A nanobody against a Bacteroidales sorting domain protein

The starting design is a 121-residue nanobody that sits against the strands of its target, a secretion system C-terminal sorting domain-containing protein from a Bacteroidales bacterium. All structures and outcomes here are computed predictions, not measurements.

Target sequence: MKKLKSGSSTSKGSTNSKSDAEETNSNSATLEQNTPNPFTQKTEIRFFIPEAFSHAMIYIYNMRGMQIKSISIPEKGYGTITINGSDLQAGMYLYTLIVDGKEVDTKRMILTQ

Starting nanobody: QVQLVESGGGLVQAGGSLRLSCAASGRTSRAHFMGWFRQAPGKEREFVAVVVLRESTPDYAHSVKGRFTISRDNAKNTVYLQMNSLKPEDTAVYYCAVVGLVPIPQFKVYWGQGTQVTVSS

Computed backbone of the complex, before any changes:
């Protein structure tokens, strides 16, 4: 999968957003590490969804393996979702990007109090 | 399925150091993360440290950052937790965890049986 392709002005929040590993193409979905991480109140998850895909979701799991959030991503291109820590207990969580039924990437995020 | 064996716990004076080891065996090729959690009596299990297996990128709980270091021996499917400047509040059972996905969208965490760390004042 390729890195993010620049083309959307709606990016928010991240200062270490990636680098385009140079040969990004628009056929590859991507998922970034949440920023800030660790976080105390809010964090942002940035991603890219190619136009060719029909259905994208981000799922969040706790360390017991329970899916605690499911987030539909209706728009294509670059996007951002915000996770509010006040809805969650402190700890480690996983979030995964699923596009057209296939896992694109899975990352962890750390909520501190 | 994965089996985890922790070792290295024990009794140590405040300010001292311990090194924990966690050896993983079984189907570890799908694991994304390995890490350490701890549980003090009467408290919930809390995150301590984790490493992303593919990139060896560590994350730490705020309470241990700067004092604890997680590392991995790639050749042995083993992670270590070097615990320095130990405090009585670090007293807990320390559990190793392996985190991975088996067929999407399932998600599994495998836990060791734990090793006791006791820090005396």
């Amino acid at each position: 999968m390729k890195k993010l392709k620049s083309g959307s002005s709606t990016s928010k929040g991240s200062t270490n957003s990636k680098s385009d590993a140079e040969e990004t193409n628009s056929n590859s979905a991507t998922l970034e590490q949440n920023t800030p991480n660790p976080f105390t109140q809010k964090t942002e998850i940035r991603f890219f969804i190619p136009e060719a895909f029909s259905h994208a979701m981000i799922y969040i799991y706790n360390m017991r393996g329970m899916q605690i959030k499911s987030i539909s991503i209706p728009e294509k291109g670059y996007g951002t979702i915000t996770i509010n820590g006040s809805d969650l207990q402190a700890g480690m969580y996983l979030y995964t990007l699923i596009v057209d039924g296939k896992e694109v990437d899975t990352k962890r995020m750390i909520l501190t109090q | 399925q994965v089996q985890l064996v922790e070792s290295g716990g024990g009794l140590v004076q405040a300010g001292g150091s311990l090194r924990l080891s966690c050896a993983a065996s079984g189907r570890t090729s799908r694991a994304h993360f390995m890490g350490w959690f701890r549980q003090a009596p009467g408290k919930e299990r809390e995150f301590v440290a984790v490493v992303v297996l593919r990139e060896s990128t560590p994350d730490y709980a705020h309470s241990v950052k700067g004092r604890f270091t997680i590392s991995r021996d790639n050749a042995k499917n083993t992670v270590y937790l070097q615990m320095n400047s130990l405090k009585p509040e670090d007293t807990a059972v320390y559990y190793c965890a392996v985190v991975g996905l088996v067929p999407i969208p399932q998600f599994k965490v495998y836990w060791g049986q734990g090793t006791q760390v006791t820090v005396s004042s």

Residues are numbered sequentially along each chain, without an antibody numbering scheme. In CDR1, the binder's F33 lies across target M92, L94 and T106 to R108. CDR2 meets target M92, N37, R108 and I110, while CDR3 covers target Y61, M63, L94, I98 and E103. Framework residues F37 and F47 add nonpolar contact with target M63, M92 and I110. Each round mutates the binder and is compared with the parent sequence, the leading design at that point.

1. H32G and F33V alter CDR1, where H32 grazes target E103 and T106 beside the broad contact of F33. F107L alters a CDR3 ring resting on target Y61 and L94. Predicted binding is much weaker, and no reliable pose emerges. All three side chains shrink, which may remove too much contact surface.

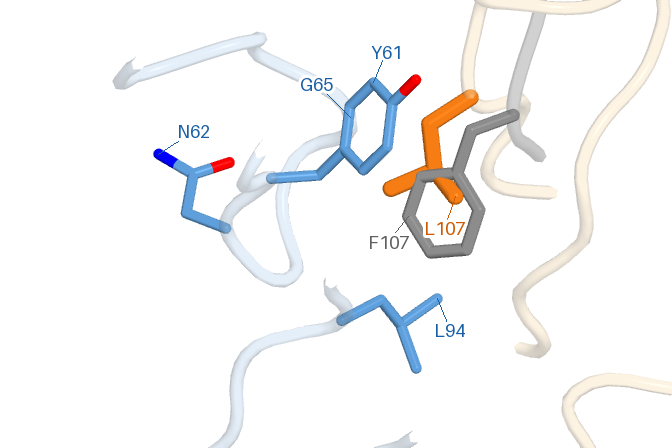
F107L near target Y61 and L94, with the old side chain gray, the new one orange and target residues blue. Throughout, dashed lines are the polar contacts of just the one model drawn; some don't hold up in repeat predictions, and the text doesn't count them.

2. F33L replaces the CDR1 ring again, alongside the CDR3 mutations L101F, at a contact with target E103, and F107Y, over target Y61 and L94. The variant is predicted to bind far more weakly. Its placement is uncertain, so the loss cannot be assigned to any one mutation.

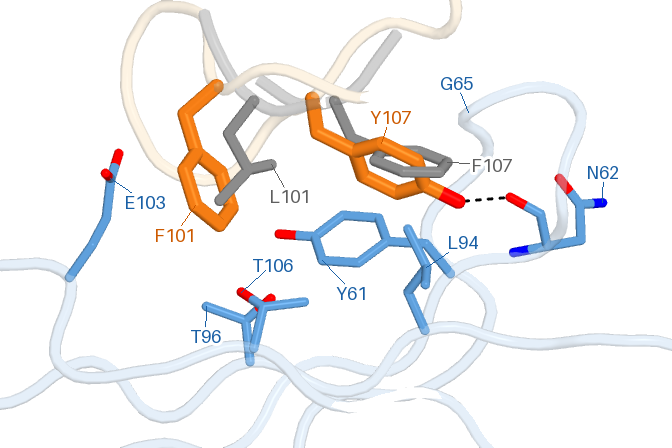
F107Y and L101F near target Y61, L94 and E103.

3. F33Y adds a hydroxyl to the CDR1 ring, V50E changes a CDR2 residue touching target M92, and F107I changes the contact with target Y61 and L94. Predicted binding weakens, with no dependable pose. Burying a carboxylate against methionine could be costly, although V50E is not tested alone.

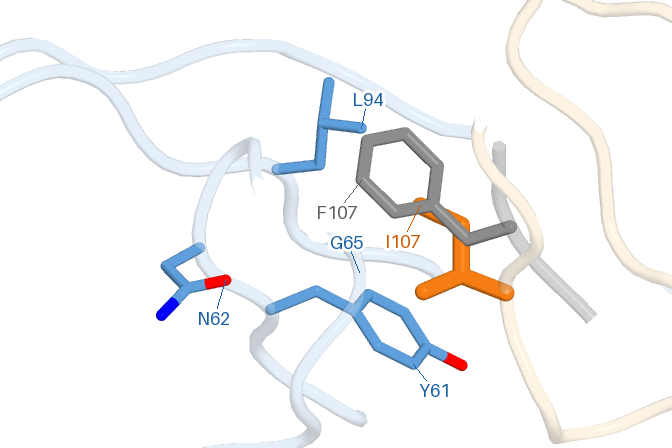
F107I beside target Y61 and L94.

4. F33Y is now paired with I104P, at a CDR3 residue lying against target I98 and E103. The prediction is for weaker binding. Of the target residues that F33 covers, Y33 keeps only L94, and P104 keeps only target E103. The hydroxyl may fit poorly, or proline may distort CDR3.

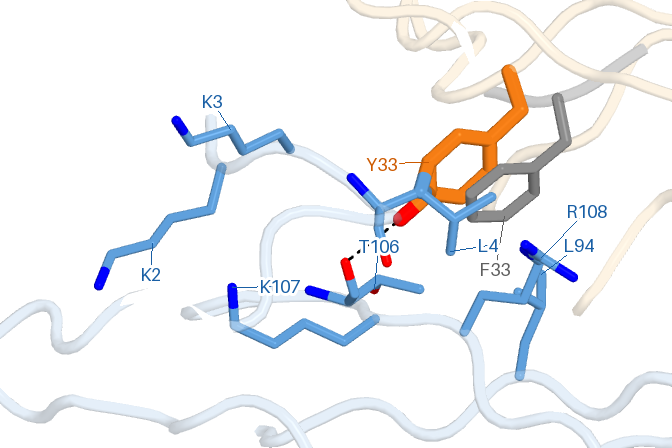
F33Y near target L94 and T106 to R108.

5. H32K, T57S and F107V change a light contact with target E103 and T106, a glancing CDR2 contact with target R108, and the ring on target Y61 and L94. Predicted binding is stronger, and this variant becomes the parent sequence. K32 forms a salt bridge with target D105 and rests on T106, S57 still brushes target R108, and V107 keeps both partners of the ring. Elsewhere, binder P105 gains target I98 and binder W111 gains target M63, while binder I104 leaves target E103. The new charge pair is a plausible cause, though the smaller valine may also help CDR3 settle.

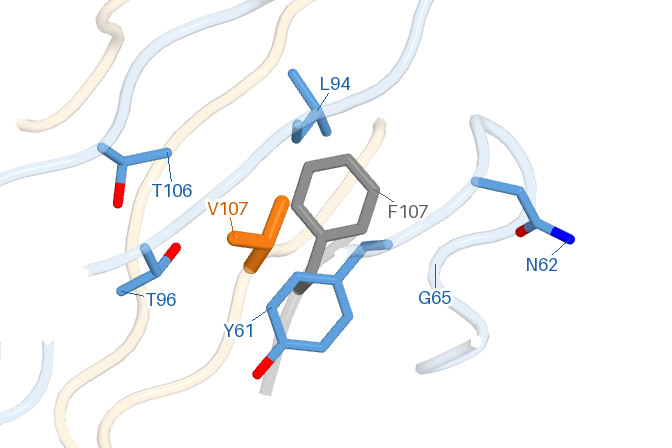
F107V among target Y61, L94, T96 and T106.

6. V52Y and D59Q alter CDR2, where V52 touches target R108 and D59 forms a salt bridge with it while contacting I110. V99Y alters a CDR3 residue on target M63 and L94. Binding is predicted to be much weaker, with no trustworthy pose. Glutamine cannot supply the negative charge, and the tyrosines may crowd spaces that fit valine.

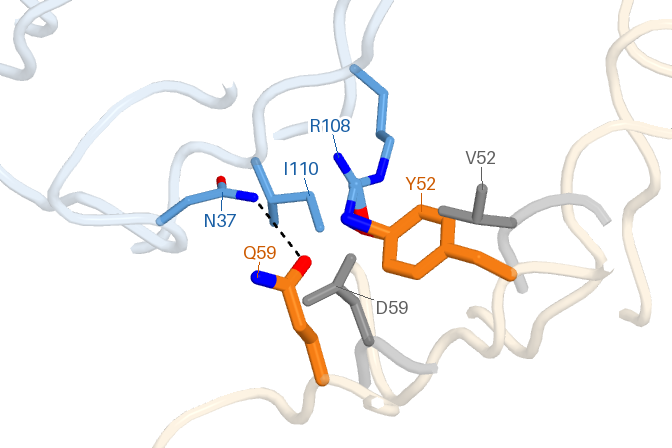
D59Q and V52Y near target N37, R108 and I110.

7. F33D changes the central CDR1 ring, L101Y a contact with target E103 and T106, and Q106L a CDR3 residue skimming target Y61. Predicted binding falls sharply and the complex is left unresolved. Aspartate seems a poor match for target M92 and L94, even with basic residues nearby.

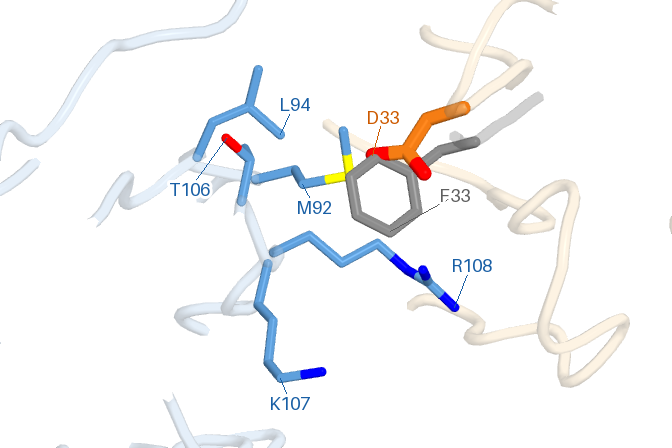
F33D near target M92, L94, K107 and R108.

8. R30G in CDR1 and I104H in CDR3 replace residues that have no persistent target contact in the parent sequence. Predicted binding is essentially unchanged, and neither is kept. G30 stays clear, H104 only brushes target E103, and binder V99 loses target M63. Both mutated positions appear peripheral in this pose.

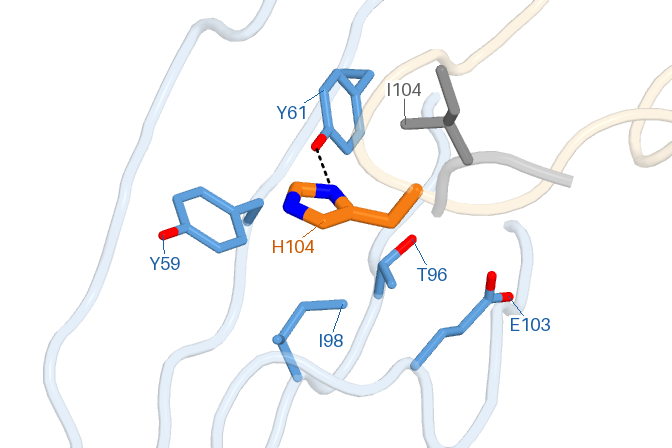
I104H near target I98 and E103, with the old binder laid onto the new pose.

9. I104H is combined with A31I in CDR1 and P58T in CDR2, all at positions lacking a steady contact. The variant is predicted to bind more strongly, and all three are carried forward. H104 lies against target I98 and G101 and hydrogen-bonds to the G101 backbone. T58 grazes target R108, and I31 remains free. Binder E55 gains a salt bridge with target K107, while binder P105 loses target I98. Since I104H brings no gain in round 8, the benefit probably depends on its companions.

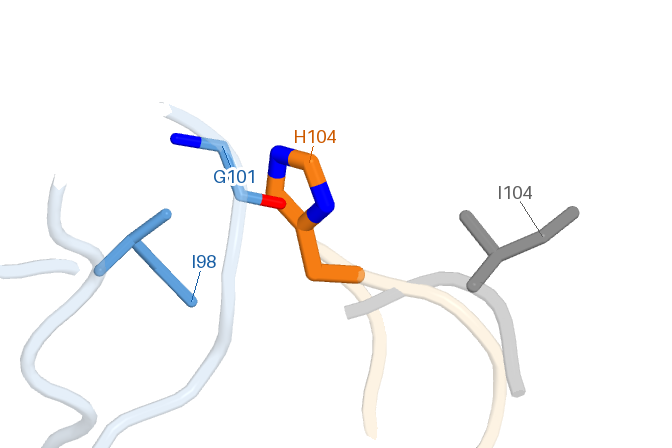
I104H beside target I98 and G101.

10. V99I, P105Y and V109L all fall in CDR3. Both valines touch target M63, V99 also reaches target L94, and P105 rests on target Y59 with a backbone hydrogen bond to Y61. Much weaker binding is predicted, without a credible pose. Every side chain grows, so crowding is a possible explanation.

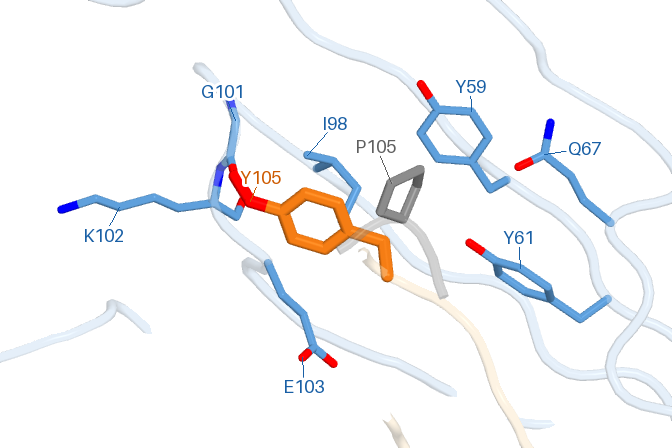
P105Y near target Y59, Y61 and I98.

11. F33Q replaces the ring on target L94 and T106 to R108, while V107Y and V109F replace valines on target Y61 and L94 and on M63, respectively. Predicted binding drops steeply, and the binder has no settled position. Extra aromatic bulk in CDR3 evidently does not make up for a polar residue at 33, and may itself interfere.

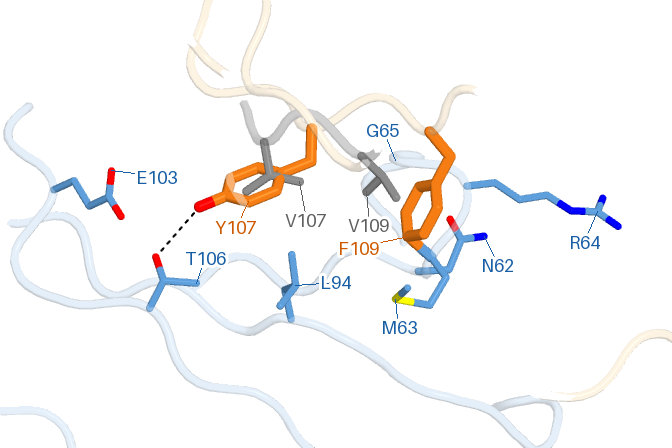
V107Y and V109F near target M63, G65 and L94.

12. D59N changes the aspartate that hydrogen-bonds to target N37, pairs with R108 and touches I110. V107I enlarges the valine on target Y61 and L94. Predicted binding is weaker. I107 keeps both contacts and N59 keeps target I110, but N59 loses N37 and holds R108 by a hydrogen bond in place of the salt bridge. The missing charge is the likelier cause, though it is not isolated.

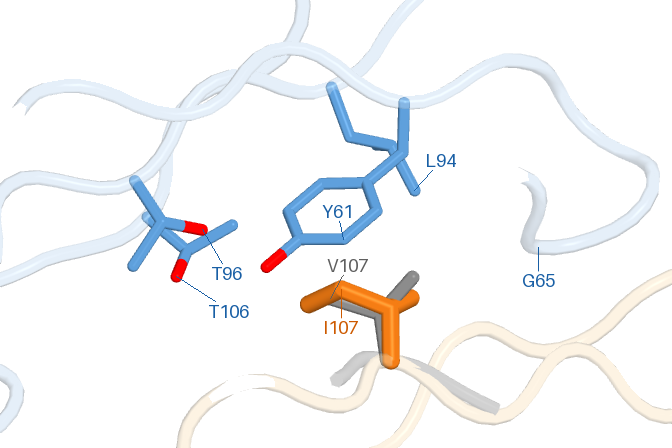
V107I beside target Y61 and L94.

13. K32F replaces the lysine that now bridges target E103 and D105 and touches T106, and S57T restores threonine at the faint contact with target R108. The computed binding is far weaker. The binder takes a different pose, with F32 against target T96 and E103 and T57 out of steady contact. Losing the charge pairs may release CDR1 from this acidic patch.

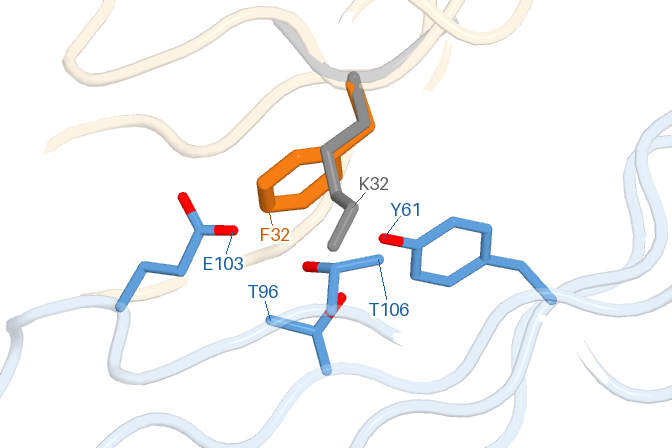
K32F near target T96, E103 and T106, with the old binder laid onto the new pose.

14. F33L changes the ring on target L94 and T106 to R108, and P105G changes the proline beside target Y59 and Y61. Predicted binding weakens greatly, and no pose is secure. Leucine may cover too little surface, and glycine may loosen CDR3.

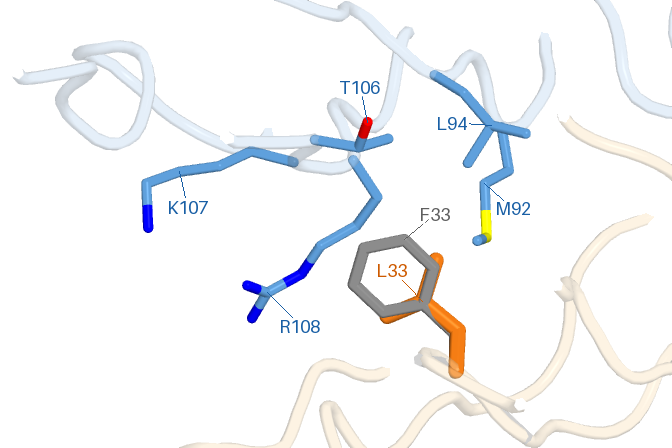
F33L near target M92, L94 and R108, with the variant laid onto the earlier pose.

15. K32L alters the partner of target E103 and D105, while T58I alters a marginal contact with target R108. The model predicts much weaker binding and cannot place the binder reliably. Together with round 13, this suggests that a nonpolar side chain cannot stand in for the lysine's charge.

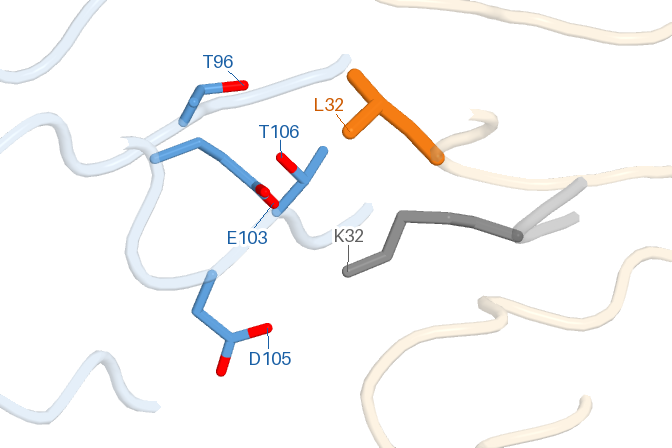
K32L near target E103, D105 and T106.

16. V50T changes the contact with target M92, H104T the contact with target I98 and G101, and V107M the contact with target Y61 and L94. Predicted binding is far weaker, and the arrangement is uncertain. A hydroxyl against M92, loss of the histidine's hydrogen bond, or excess length at 107 could each contribute.

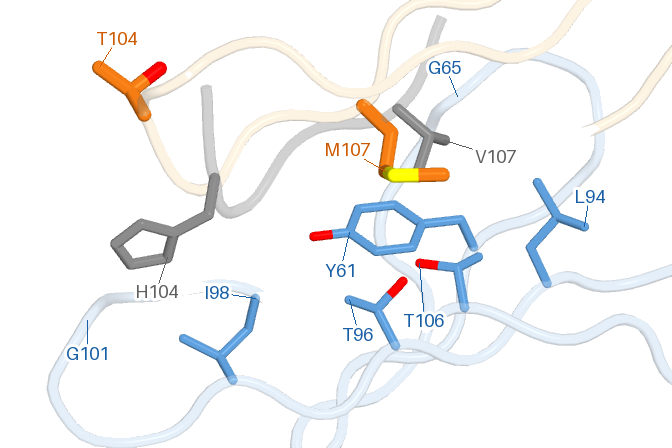
V107M and H104T near target Y61, L94, I98 and G101.

17. S56G changes a CDR2 residue with no lasting contact, and Q106N shortens the glutamine that skims target Y61. Predicted binding strengthens, so both enter the parent sequence. N106 hydrogen-bonds to target Y61 and touches I98, while G56 stays free. The shorter amide may be better placed, offsetting the loss of contacts from binder K32, E55 and H104 to target E103, K107 and I98, respectively.

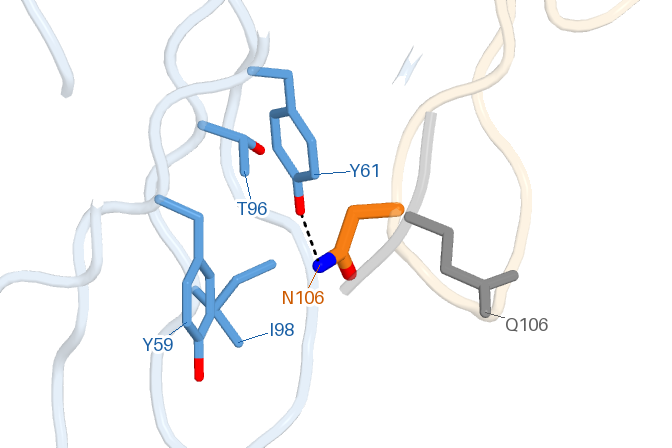
Q106N beside target Y61 and I98.

18. G100Q and K108M replace CDR3 residues that make no steady target contact. The prediction is for stronger binding, and both are retained. Neither new residue engages the target, so any effect is presumably indirect, perhaps through loop shape. Binder R30 gains a salt bridge with target E103, binder K32 a hydrogen bond to the target's T106 backbone, and binder F33 a contact with target M92. Binder L101 and N106 lose target E103 and I98, respectively.

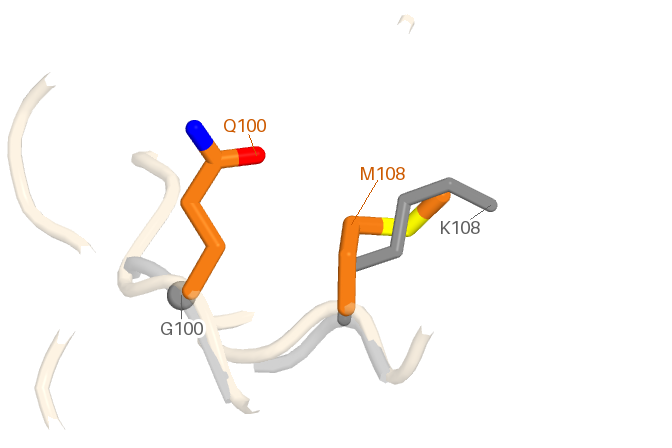
G100Q and K108M, with no target residue close enough to be drawn.

19. V52E and S57E change a firm and a faint contact with target R108, and P105S changes the proline whose backbone bonds to target Y61. Predicted binding stays about level, so the parent sequence stands. E57 forms a salt bridge with R108, which E52 only grazes. S105 keeps the backbone bond, touches target I98 and E103, and hydrogen-bonds to the target backbone at G101 and E103. These gains may be cancelled elsewhere, as binder K32 and N106 lose hydrogen bonds and binder V107 leaves target L94.

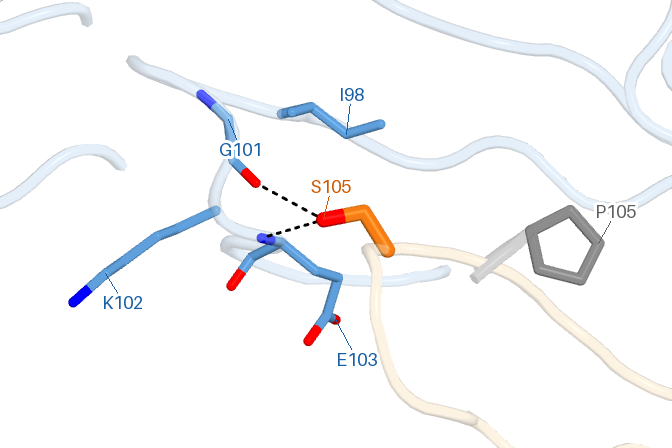
P105S near target I98, G101 and E103, with the old binder laid onto the new pose.

The best design overall comes from round 18 and carries A31I, H32K, S56G, T57S, P58T, G100Q, I104H, Q106N, F107V and K108M. Its interface is modelled with confidence, and its predicted binding is much stronger than that of the starting design.

Final nanobody: QVQLVESGGGLVQAGGSLRLSCAASGRTSRIKFMGWFRQAPGKEREFVAVVVLREGSTDYAHSVKGRFTISRDNAKNTVYLQMNSLKPEDTAVYYCAVVQLVPHPNVMVYWGQGTQVTVSS

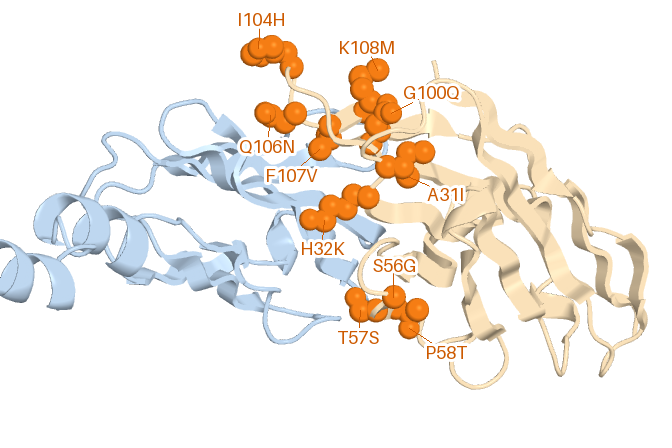
The final complex, with the target pale blue, the binder pale orange and side chains that differ from the start shown as orange spheres.

For this target, the predictions favor a nonpolar center bordered by complementary charges. Binder F33 spans target M92, L94 and T106 to R108. Binder F37, F47 and W111, with compact valines at 50, 99, 107 and 109, cover target Y61, M63, M92, L94 and I110. Around them, the target's acidic D105 and E103 suit basic residues at binder positions 32 and 30, and target R108 suits aspartate at 59. Target Y61 takes hydrogen bonds from a short amide at binder position 106 and from the backbone at 105, where either proline or serine can serve.

The predictions disfavor replacing binder F33, even with tyrosine, removing the charge at 32 or 59, making position 50 polar, or enlarging the CDR3 valines. Because mutations are always tested in groups, these preferences are inferences, best supported where they recur, as at 32 and 33. Binder positions without target contacts, such as 100 and 108, are also worth varying, since they may change how the contacting residues are presented.